# Editing a minibinder against an Aquimarina MORN repeat protein

The binder covers a two-part surface on its target, a MORN repeat variant from Aquimarina. One part consists of strands and loops, with a strand edge open to backbone pairing. The other is a helical stretch rich in phenylalanine.

Target sequence: MKLLFTLIFLFGSTQYINKDITRKVISDDDYNYTFYVSNKNTSSYQDFKEYHWYKSGKIHSSFGGGDGQILHGHYNKTYRDNGIAEQGGFYYGLKNDTWRNWYENGKIKNISNWQKGFLSGTYNEFTESGVLLVSGKYKNNKKHGRWISHNTNDTLYFKKGEKVIKEAAEEEIEDDKKKGIIVKTKDFFKDIFRKKTPEEKEKAKKEKEIRKQKKEIDKRKELVKKKEASKKNTRKKQ

Starting binder, 68 residues: MEEEEYYEFSIEVPDENEVQAFVQELIEGLKELGLSVRKDYTLENVYEDLILTFYLFNIEKLKKVLEE

Co-folded model of the target and the binder:
């Protein structure tokens, strides 16, 4: 009879352990991080969402997917003096629910709301002295509706991220959004690939050669590690 | 021994809350040009939330559509 009661208590305690996530604690020069990673792979990524993942001692993010271990669960970031800097949660790599940021003096900096990777819901921003500075709403990553700058009492209206006059904000803005996005995207990449002067071309050749030499050195280091029976895999893309 | 063929560059985004809208439009624009994320390129924030790095796997495909 006593043995039966003891077994019940031990079994009950074991059932609170979540085997589907693993806690991680890391630091860099500026912050301490406590977070969780999923022990299960996600099978469905969405192209324009930012996924957060852990690899090689660092938190990374990428759009449309990830590598390593996907973040899932509570996220806590503190300043080096252990004052809270940022807090929120991830849903299979995606920011979700309420996210909070603080100034080093411990006062709230901003509060944002997320729906599985979409910035969506109430947004509030404060000064370092704790005074409300900005309030408004996001809808699917874009400012929407009434936005108030409390220091000037100015009110702006947004529809799909575009500033509008109040009466116009109540109308649907019909546009050639696809055409505008195509032109904007082409212009963005044309600027990146712009024609370079002979001097810029020569500088780029030198930088490319330096990177190539660094890659060769890193390859040689990896071969030495392999001969020492290491199985670590270092990938430079995806 | 073969090298991976990609073009890499980085940009700085001034505000964390604007990253989502900016990238959403950029990915949509590339899709309209026939380029798919994770297939033709990846877009990563390697060091900071405000720095985006592109890994473009087929630069010639993109250059071709830019000329049209």
């Amino acid at each position: 009879m006593k043995l039966l009661f003891t077994l019940i208590f031990l079994f009950g305690s074991t059932q609170y352990i979540n085997k589907d996530i693993t806690r991680k604690v890391i630091s860099d020069d500026d912050y301490n991080y406590t977070f969780y990673v999923s022990n299960k792979n996600t099978s469905s990524y969405q192209d324009f969402k930012e996924y957060h993942w852990y690899k090689s001692g660092k938190i990374h993010s990428s759009f449309g997917g990830g590598d390593g271990q996907i973040l899932h669960g509570h996220y806590n970031k503190t300043y080096r003096d252990n004052g809270i800097a940022e807090q929120g949660g991830f849903y299979y790599g995606l920011k979700n629910d309420t996210w909070r940021n603080w100034y080093e003096n411990g006062k709230i900096k901003n509060i944002s709301n997320w729906q599985k990777g979409f910035l969506s819901g109430t947004y509030n921003e404060f000064t370092e002295s704790g005074v409300l500075l900005v309030s408004g709403k996001y809808k699917n990553n874009k400012k929407h509706g009434r936005w108030i700058s409390h220091n000037t009492n100015d009110t702006l209206y947004f529809k799909k991220g575009e500033k509008v006059i109040k009466e116009a904000a109540e109308e649907e803005i019909e546009d050639d959004k696809k055409k505008g996005i195509i032109v904007k995207t082409k212009d963005f990449f044309k600027d990146i690939f712009r024609k370079k002067t002979p001097e810029e071309k020569e500088k780029a050749k030198k930088e490319k050669e330096i990177r190539k030499q660094k890659k060769e050195i890193d390859k040689r280091k990896e071969l030495v590690k392999k001969k020492e029976a290491s199985k670590k895999n270092t990938r430079k893309k995806q | 021994m073969e090298e991976e063929e990609y073009y890499e560059f980085s940009i700085e985004v001034p505000d964390e809350n604007e990253v989502q809208a900016f990238v959403q439009e950029l990915i949509e624009g590339l899709k309209e040009l026939g380029l798919s994320v994770r297939k033709d390129y990846t877009l990563e924030n390697v060091y900071e939330d405000l720095i985006l790095t592109f890994y473009l796997f087929n630069i010639e495909k993109l250059k071709k559509v830019l000329e049209e």

The binder's second strand pairs with target Ser61 and Phe63. Its first helix spans both parts of the site, while its first strand and second helix help cover target Phe188, Phe189 and Phe193. All structures and outcomes here are computed predictions that no experiment has verified. Every edit changes a binder residue, and each candidate is built from, and compared with, the best design so far.

1. What does Arg38Met + Asn45Phe do to the strength of the complex? It is predicted to weaken it greatly. Binder Arg38, in a loop, lies against target Gly64 and Gly65 and hydrogen-bonds to the backbone of Gly66, while binder Asn45 pairs with target Ser61. The candidate has no reliable placement on the target. Hydrophobic side chains may suit these polar surroundings poorly, but neither edit can be singled out. The starting design stays.

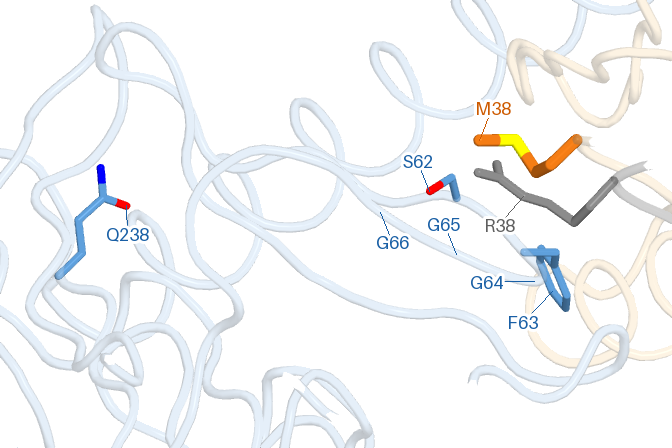
Arg38Met is shown with the old side chain in gray, the new one in orange, and target residues including Gly64, Gly65 and Gly66 in blue. Throughout, dashed lines are the polar contacts of just the one model drawn; only those that persist from model to model count as bonds in the text.

2. Is Gly29Ala + Glu44Asp worth synthesizing for tighter binding? Probably not; predicted binding looks unchanged. In the first helix, the added methyl of binder Ala29 rests on target Thr185, while the shorter Asp44 on the binder's second strand only grazes target Ser61 and Ser62. The binder shifts, and its Ile11 and Phe22 leave target Phe188, so gains and losses may cancel. Neither edit is kept.

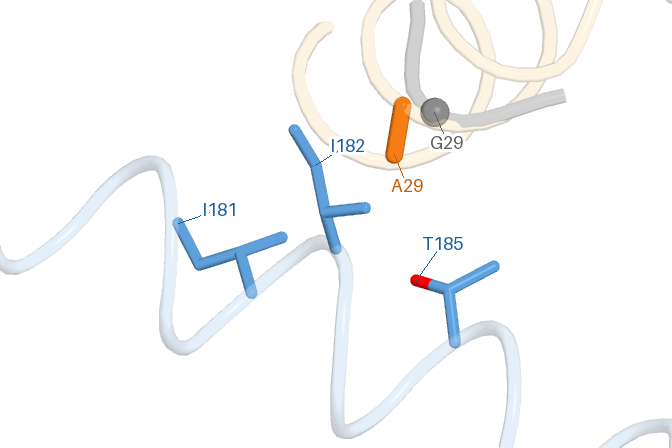
Gly29Ala is shown with target Ile181, Ile182 and Thr185.

3. Does Leu26Tyr + Ile59Val hold the target more tightly? Seemingly not; its modelled grip stays similar. Binder Leu26, in the first helix, touches target Phe188 and Phe189, and tyrosine trades the latter for target Thr185. In the second helix, binder Val59 still reaches target Phe193. Both replacements offer nonpolar surface, which may be why this patch tolerates them. Both are set aside.

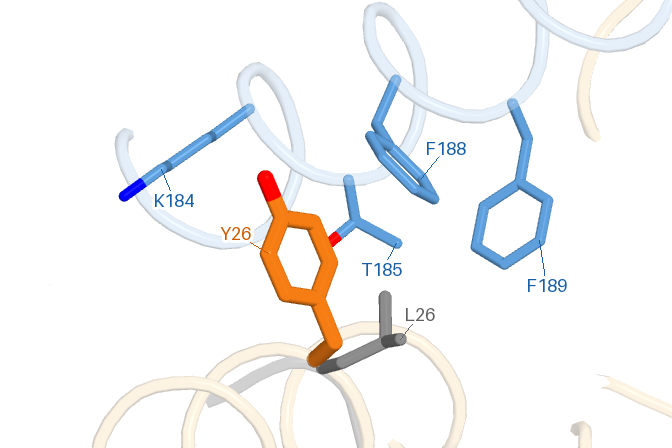
Leu26Tyr appears with target Thr185, Phe188 and Phe189.

4. Would Glu44Gln be expected to raise or lower binding? Neither; it would likely leave binding unchanged. Glutamine keeps the glutamate's contact with target Ser62 and adds target Ser61. Since this removes a charge with little change in size, the negative charge here seems unimportant. The edit is not carried forward.

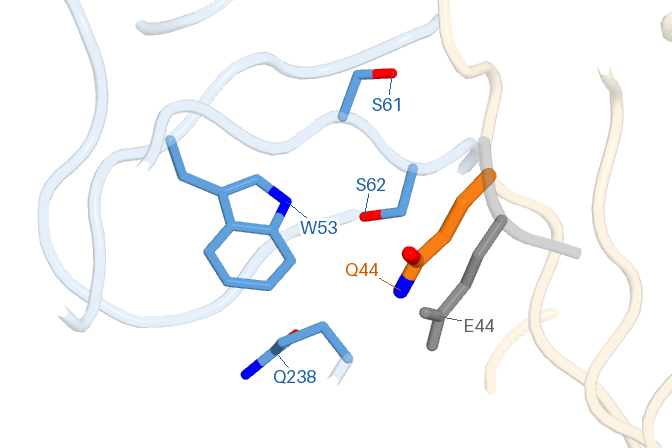
Glu44Gln appears with target Trp53, Ser61 and Ser62.

5. Would Ile11Val + Glu44Arg bind any differently from the best design so far? No, essentially no differently in the prediction. Binder Val11, on the first strand, preserves the contact with target Phe188. The long arginine keeps target Ser62, reaches target Trp53 and Ser61, and hydrogen-bonds to target His60. These added contacts bring no evident benefit, and the starting design stays.

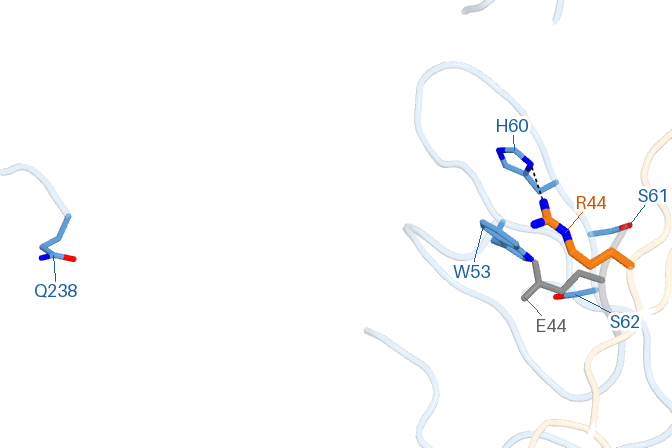
Glu44Arg is drawn with target Trp53, His60, Ser61 and Ser62.

6. After Glu28Lys, does the binder attach better than before? Yes, it is predicted to attach better. Binder Glu28, in the first helix, rests on target Ile181, whereas lysine hardly reaches it. The salt bridge from binder Glu25 to target Lys184 also disappears, so the contacts do not explain the gain. Easing repulsion within this very acidic binder is one possibility. Lys28 is carried forward.

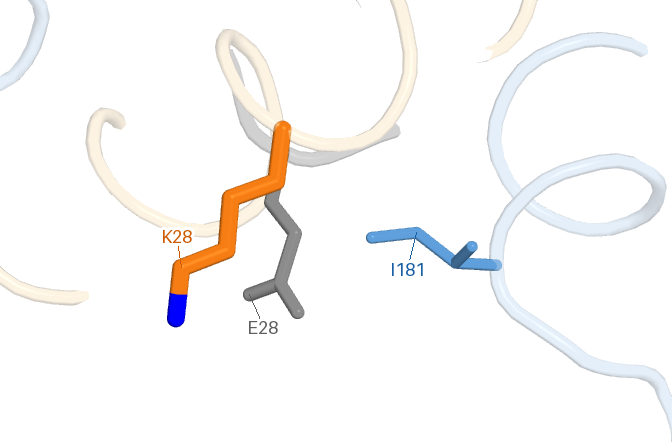
Glu28Lys is drawn with target Ile181.

7. How does Leu43Ala + Ile51Val affect the strength of the complex? Nothing notable is predicted. Binder Ala43 still touches target Phe63 and keeps their backbone hydrogen bond, which does not require a large side chain. Binder Leu52 now also meets that ring, perhaps compensating, while binder Asn17 loses its hydrogen bond to target Tyr123. Position 51, on the binder's third strand, has no lasting target contact either way. Neither edit is kept.

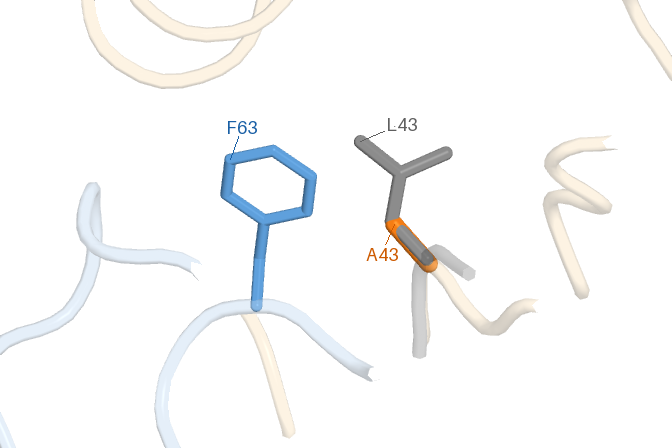
Leu43Ala is shown with target Phe63.

8. Is Phe22Leu + Val23Asn + Val37Asn worth making if tighter binding is the goal? No, it is expected to bind far worse. Beforehand, binder Phe22 and Val23 in the first helix meet target Phe188 and Phe63 respectively, and the binder's loop residue Val37 meets target Asp47. Afterwards, no dependable binding arrangement emerges. A polar asparagine facing an aromatic ring could be costly, although any of the edits may contribute. All are dropped.

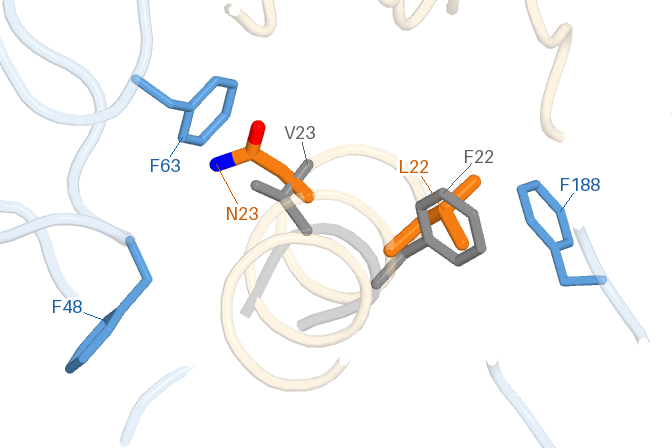
Phe22Leu and Val23Asn are overlaid on the earlier design's pose, with target Phe48, Phe63 and Phe188.

9. Does Glu3Arg + Val23Ala + Gln24Met grip the target more tightly? Seemingly yes, according to the prediction. Binder Ala23 keeps a nonpolar contact with target Phe63. Binder Met24 gives up the glutamine's hydrogen bond to target Asn141 but stays on target Phe48, where a flexible hydrophobic chain plausibly fits better. Binder position 3 makes no lasting contact before or after, and binder Arg38 gains a salt bridge to target Asp67. The edits share the credit and are all carried forward.

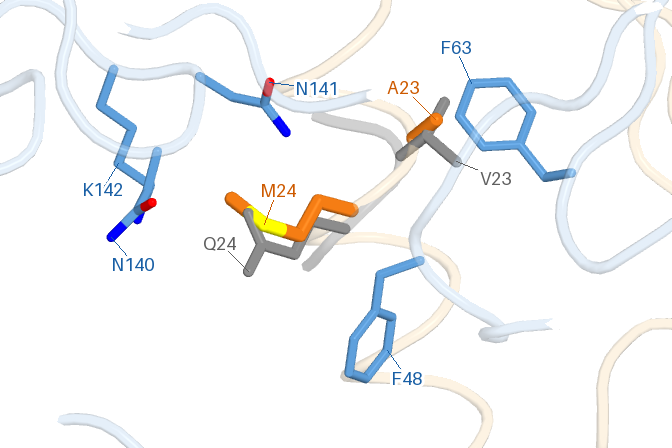
Gln24Met and Val23Ala appear with target Phe48, Phe63 and Asn141.

10. Should Lys28Trp + Arg38Ser + Leu52Asp raise or lower binding? It is predicted to lower it sharply. In the best design so far, binder Lys28 lies against target Phe48 and Ile181, Arg38 spans the target's glycine loop to Asp67, and binder Leu52 skims target Phe63. The candidate cannot be placed with confidence. Serine may be too short to replace arginine, and aspartate in place of a strand's leucine may disturb the binder's fold, but these causes cannot be separated. The edits are discarded.

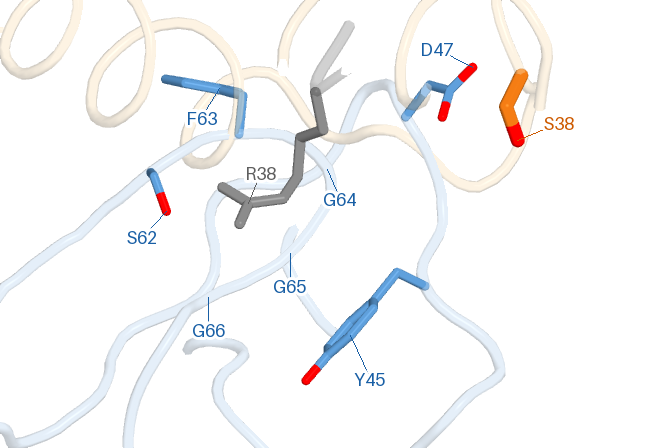
Arg38Ser is overlaid on the earlier design's pose, with target Asp47, Gly64, Gly65 and Gly66.

11. Would Lys31Arg + Glu44Gln make the binder bind any differently? No, computed binding is about the same. In the first helix, binder Arg31 turns a glancing contact with target Asp47 into a salt bridge and also meets target Phe48. Binder Gln44 stays on target Ser62. Salt bridges often yield little because both charges must shed water, which may apply here. Neither edit is retained.

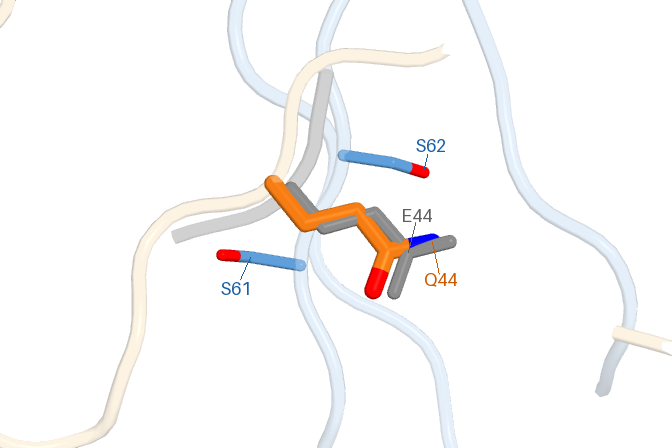
Glu44Gln is drawn with target Ser61 and Ser62.

12. With Glu44Tyr + Val65Ala, does the binder attach better? Yes, its modelled attachment improves. Binder Tyr44 keeps target Ser62 and adds target Trp53. In the second helix, binder Ala65 loses the backbone hydrogen bond to target Lys186, while binder Tyr47 gains a hydrogen bond to target Glu50. Arginine also reaches Trp53 in candidate 5 without benefit, so any contribution from tyrosine may depend on its aromatic ring. The edits are not tested apart, and both are kept.

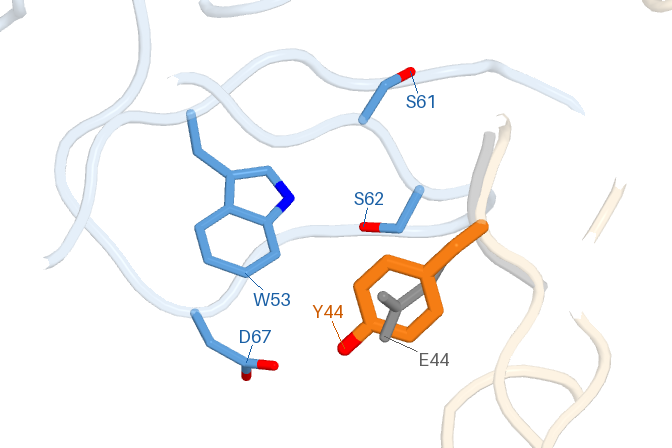
Glu44Tyr is shown with target Trp53, Ser61 and Ser62.

13. What does Glu16Asn + Gln20Met + Ala21Leu do to the complex? It weakens it greatly in the prediction. All three sit early in the first helix. Binder Met20 still touches target Trp114 and Asn141 but loses the glutamine's hydrogen bond to target Glu50 and its contact with target Phe63. Binder Leu21 adds target Lys142, Asn16 gives up a faint contact with target Asn110, and binder Asn17 moves from target Tyr123 to Tyr138. The added bulk may unseat this end of the helix, though no single cause is isolated. The edits are dropped.

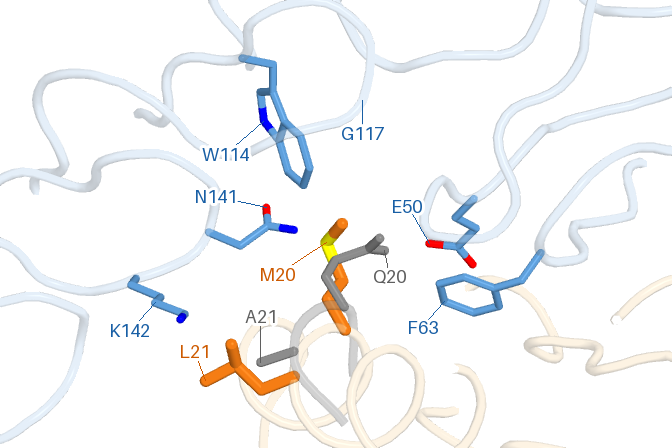
Gln20Met and Ala21Leu appear with target Glu50, Trp114, Asn141 and Lys142.

14. Is Gln20Pro + Asn45Arg worth synthesizing for a tighter complex? Yes, likely so, as predicted binding improves. Binder Pro20 keeps target Trp114 and Asn141 but, like methionine, loses target Glu50 and Phe63. Binder Arg45 upgrades the asparagine's hydrogen bond with Glu50 to a salt bridge and preserves the pairing with target Ser61. The binder shifts, bringing its Met24 and Glu25 against target Lys142. A compact proline may suit the start of the helix while arginine satisfies the acid. Both edits are carried forward.

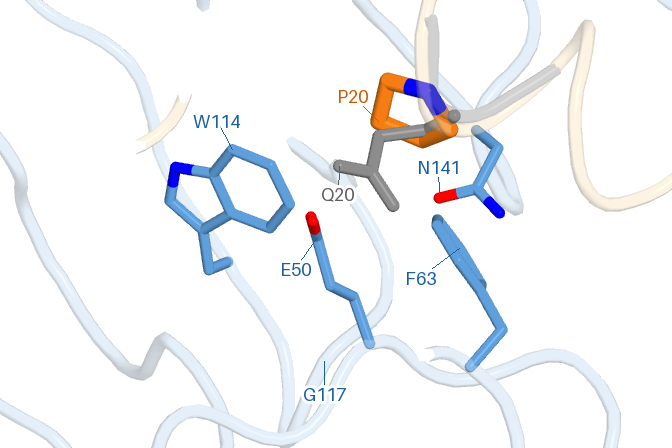
Gln20Pro is drawn with target Glu50, Phe63, Trp114 and Asn141.

15. Does Phe9Trp hold on more tightly? Seemingly not; the predicted grip stays similar. Binder Phe9, on the first strand, touches target Phe188, Phe189 and Ile192. The larger tryptophan keeps Ile192 but exchanges the other two for target Phe193, and binder Tyr47 also changes some partners. The extra bulk appears to redistribute contact without improving it. The edit is not kept.

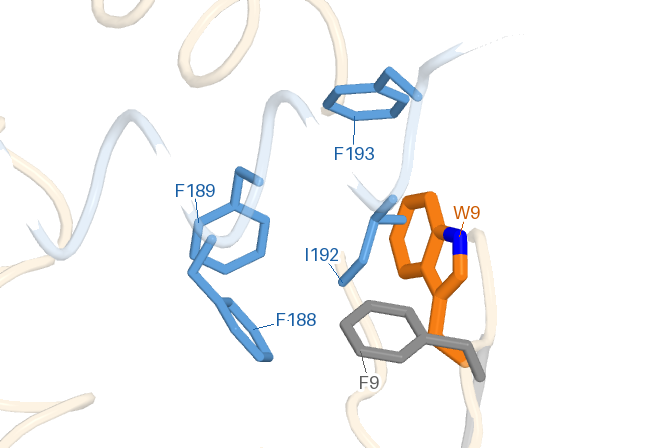
Phe9Trp is shown with target Phe188, Phe189, Ile192 and Phe193.

The best design overall is candidate 14, which is predicted to bind far better than the start and has a confidently modelled interface. It carries Glu3Arg + Gln20Pro + Val23Ala + Gln24Met + Glu28Lys + Glu44Tyr + Asn45Arg + Val65Ala.

Final sequence: MEREEYYEFSIEVPDENEVPAFAMELIKGLKELGLSVRKDYTLYRVYEDLILTFYLFNIEKLKKALEE

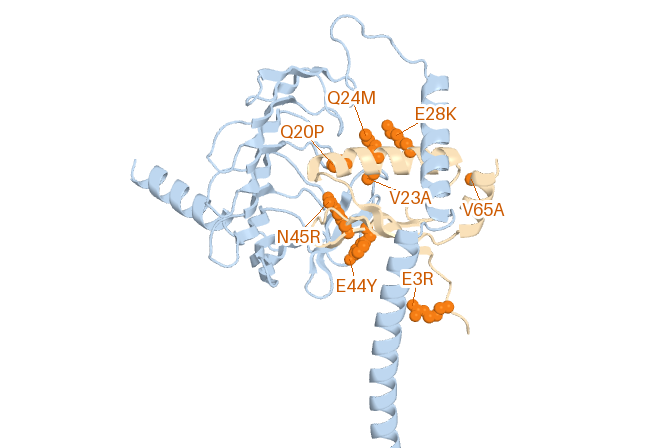
The whole final complex shows the target in pale blue, the binder in pale orange, and the side chains that differ from the start as orange spheres.

The predictions favor a binder whose positions 43, 45 and 47 pair through the backbone with target Phe63, Ser61 and Ile59. Along that strand, they favor tyrosine at 44 beside target Trp53 and arginine at 45 facing target Glu50. In the first helix, they favor a compact residue at 20, a small nonpolar one at 23 against target Phe63, and methionine at 24 and lysine at 28 against target Phe48. Of these preferences, only Lys28 is supported by an edit made alone.

The target's Phe188, Phe189 and Phe193 stay covered by hydrophobic binder residues, including 7, 9, 22, 26, 62 and 66, and the modest size changes tried on this patch bring no predicted gain. It is prudent to keep binder Arg38 on the target's glycine loop and to avoid polar replacements at binder positions 23, 37 and 52 or bulky hydrophobic residues at 20 and 21 together, although each warning comes from combined edits. An extra contact alone is no assurance of better predicted binding.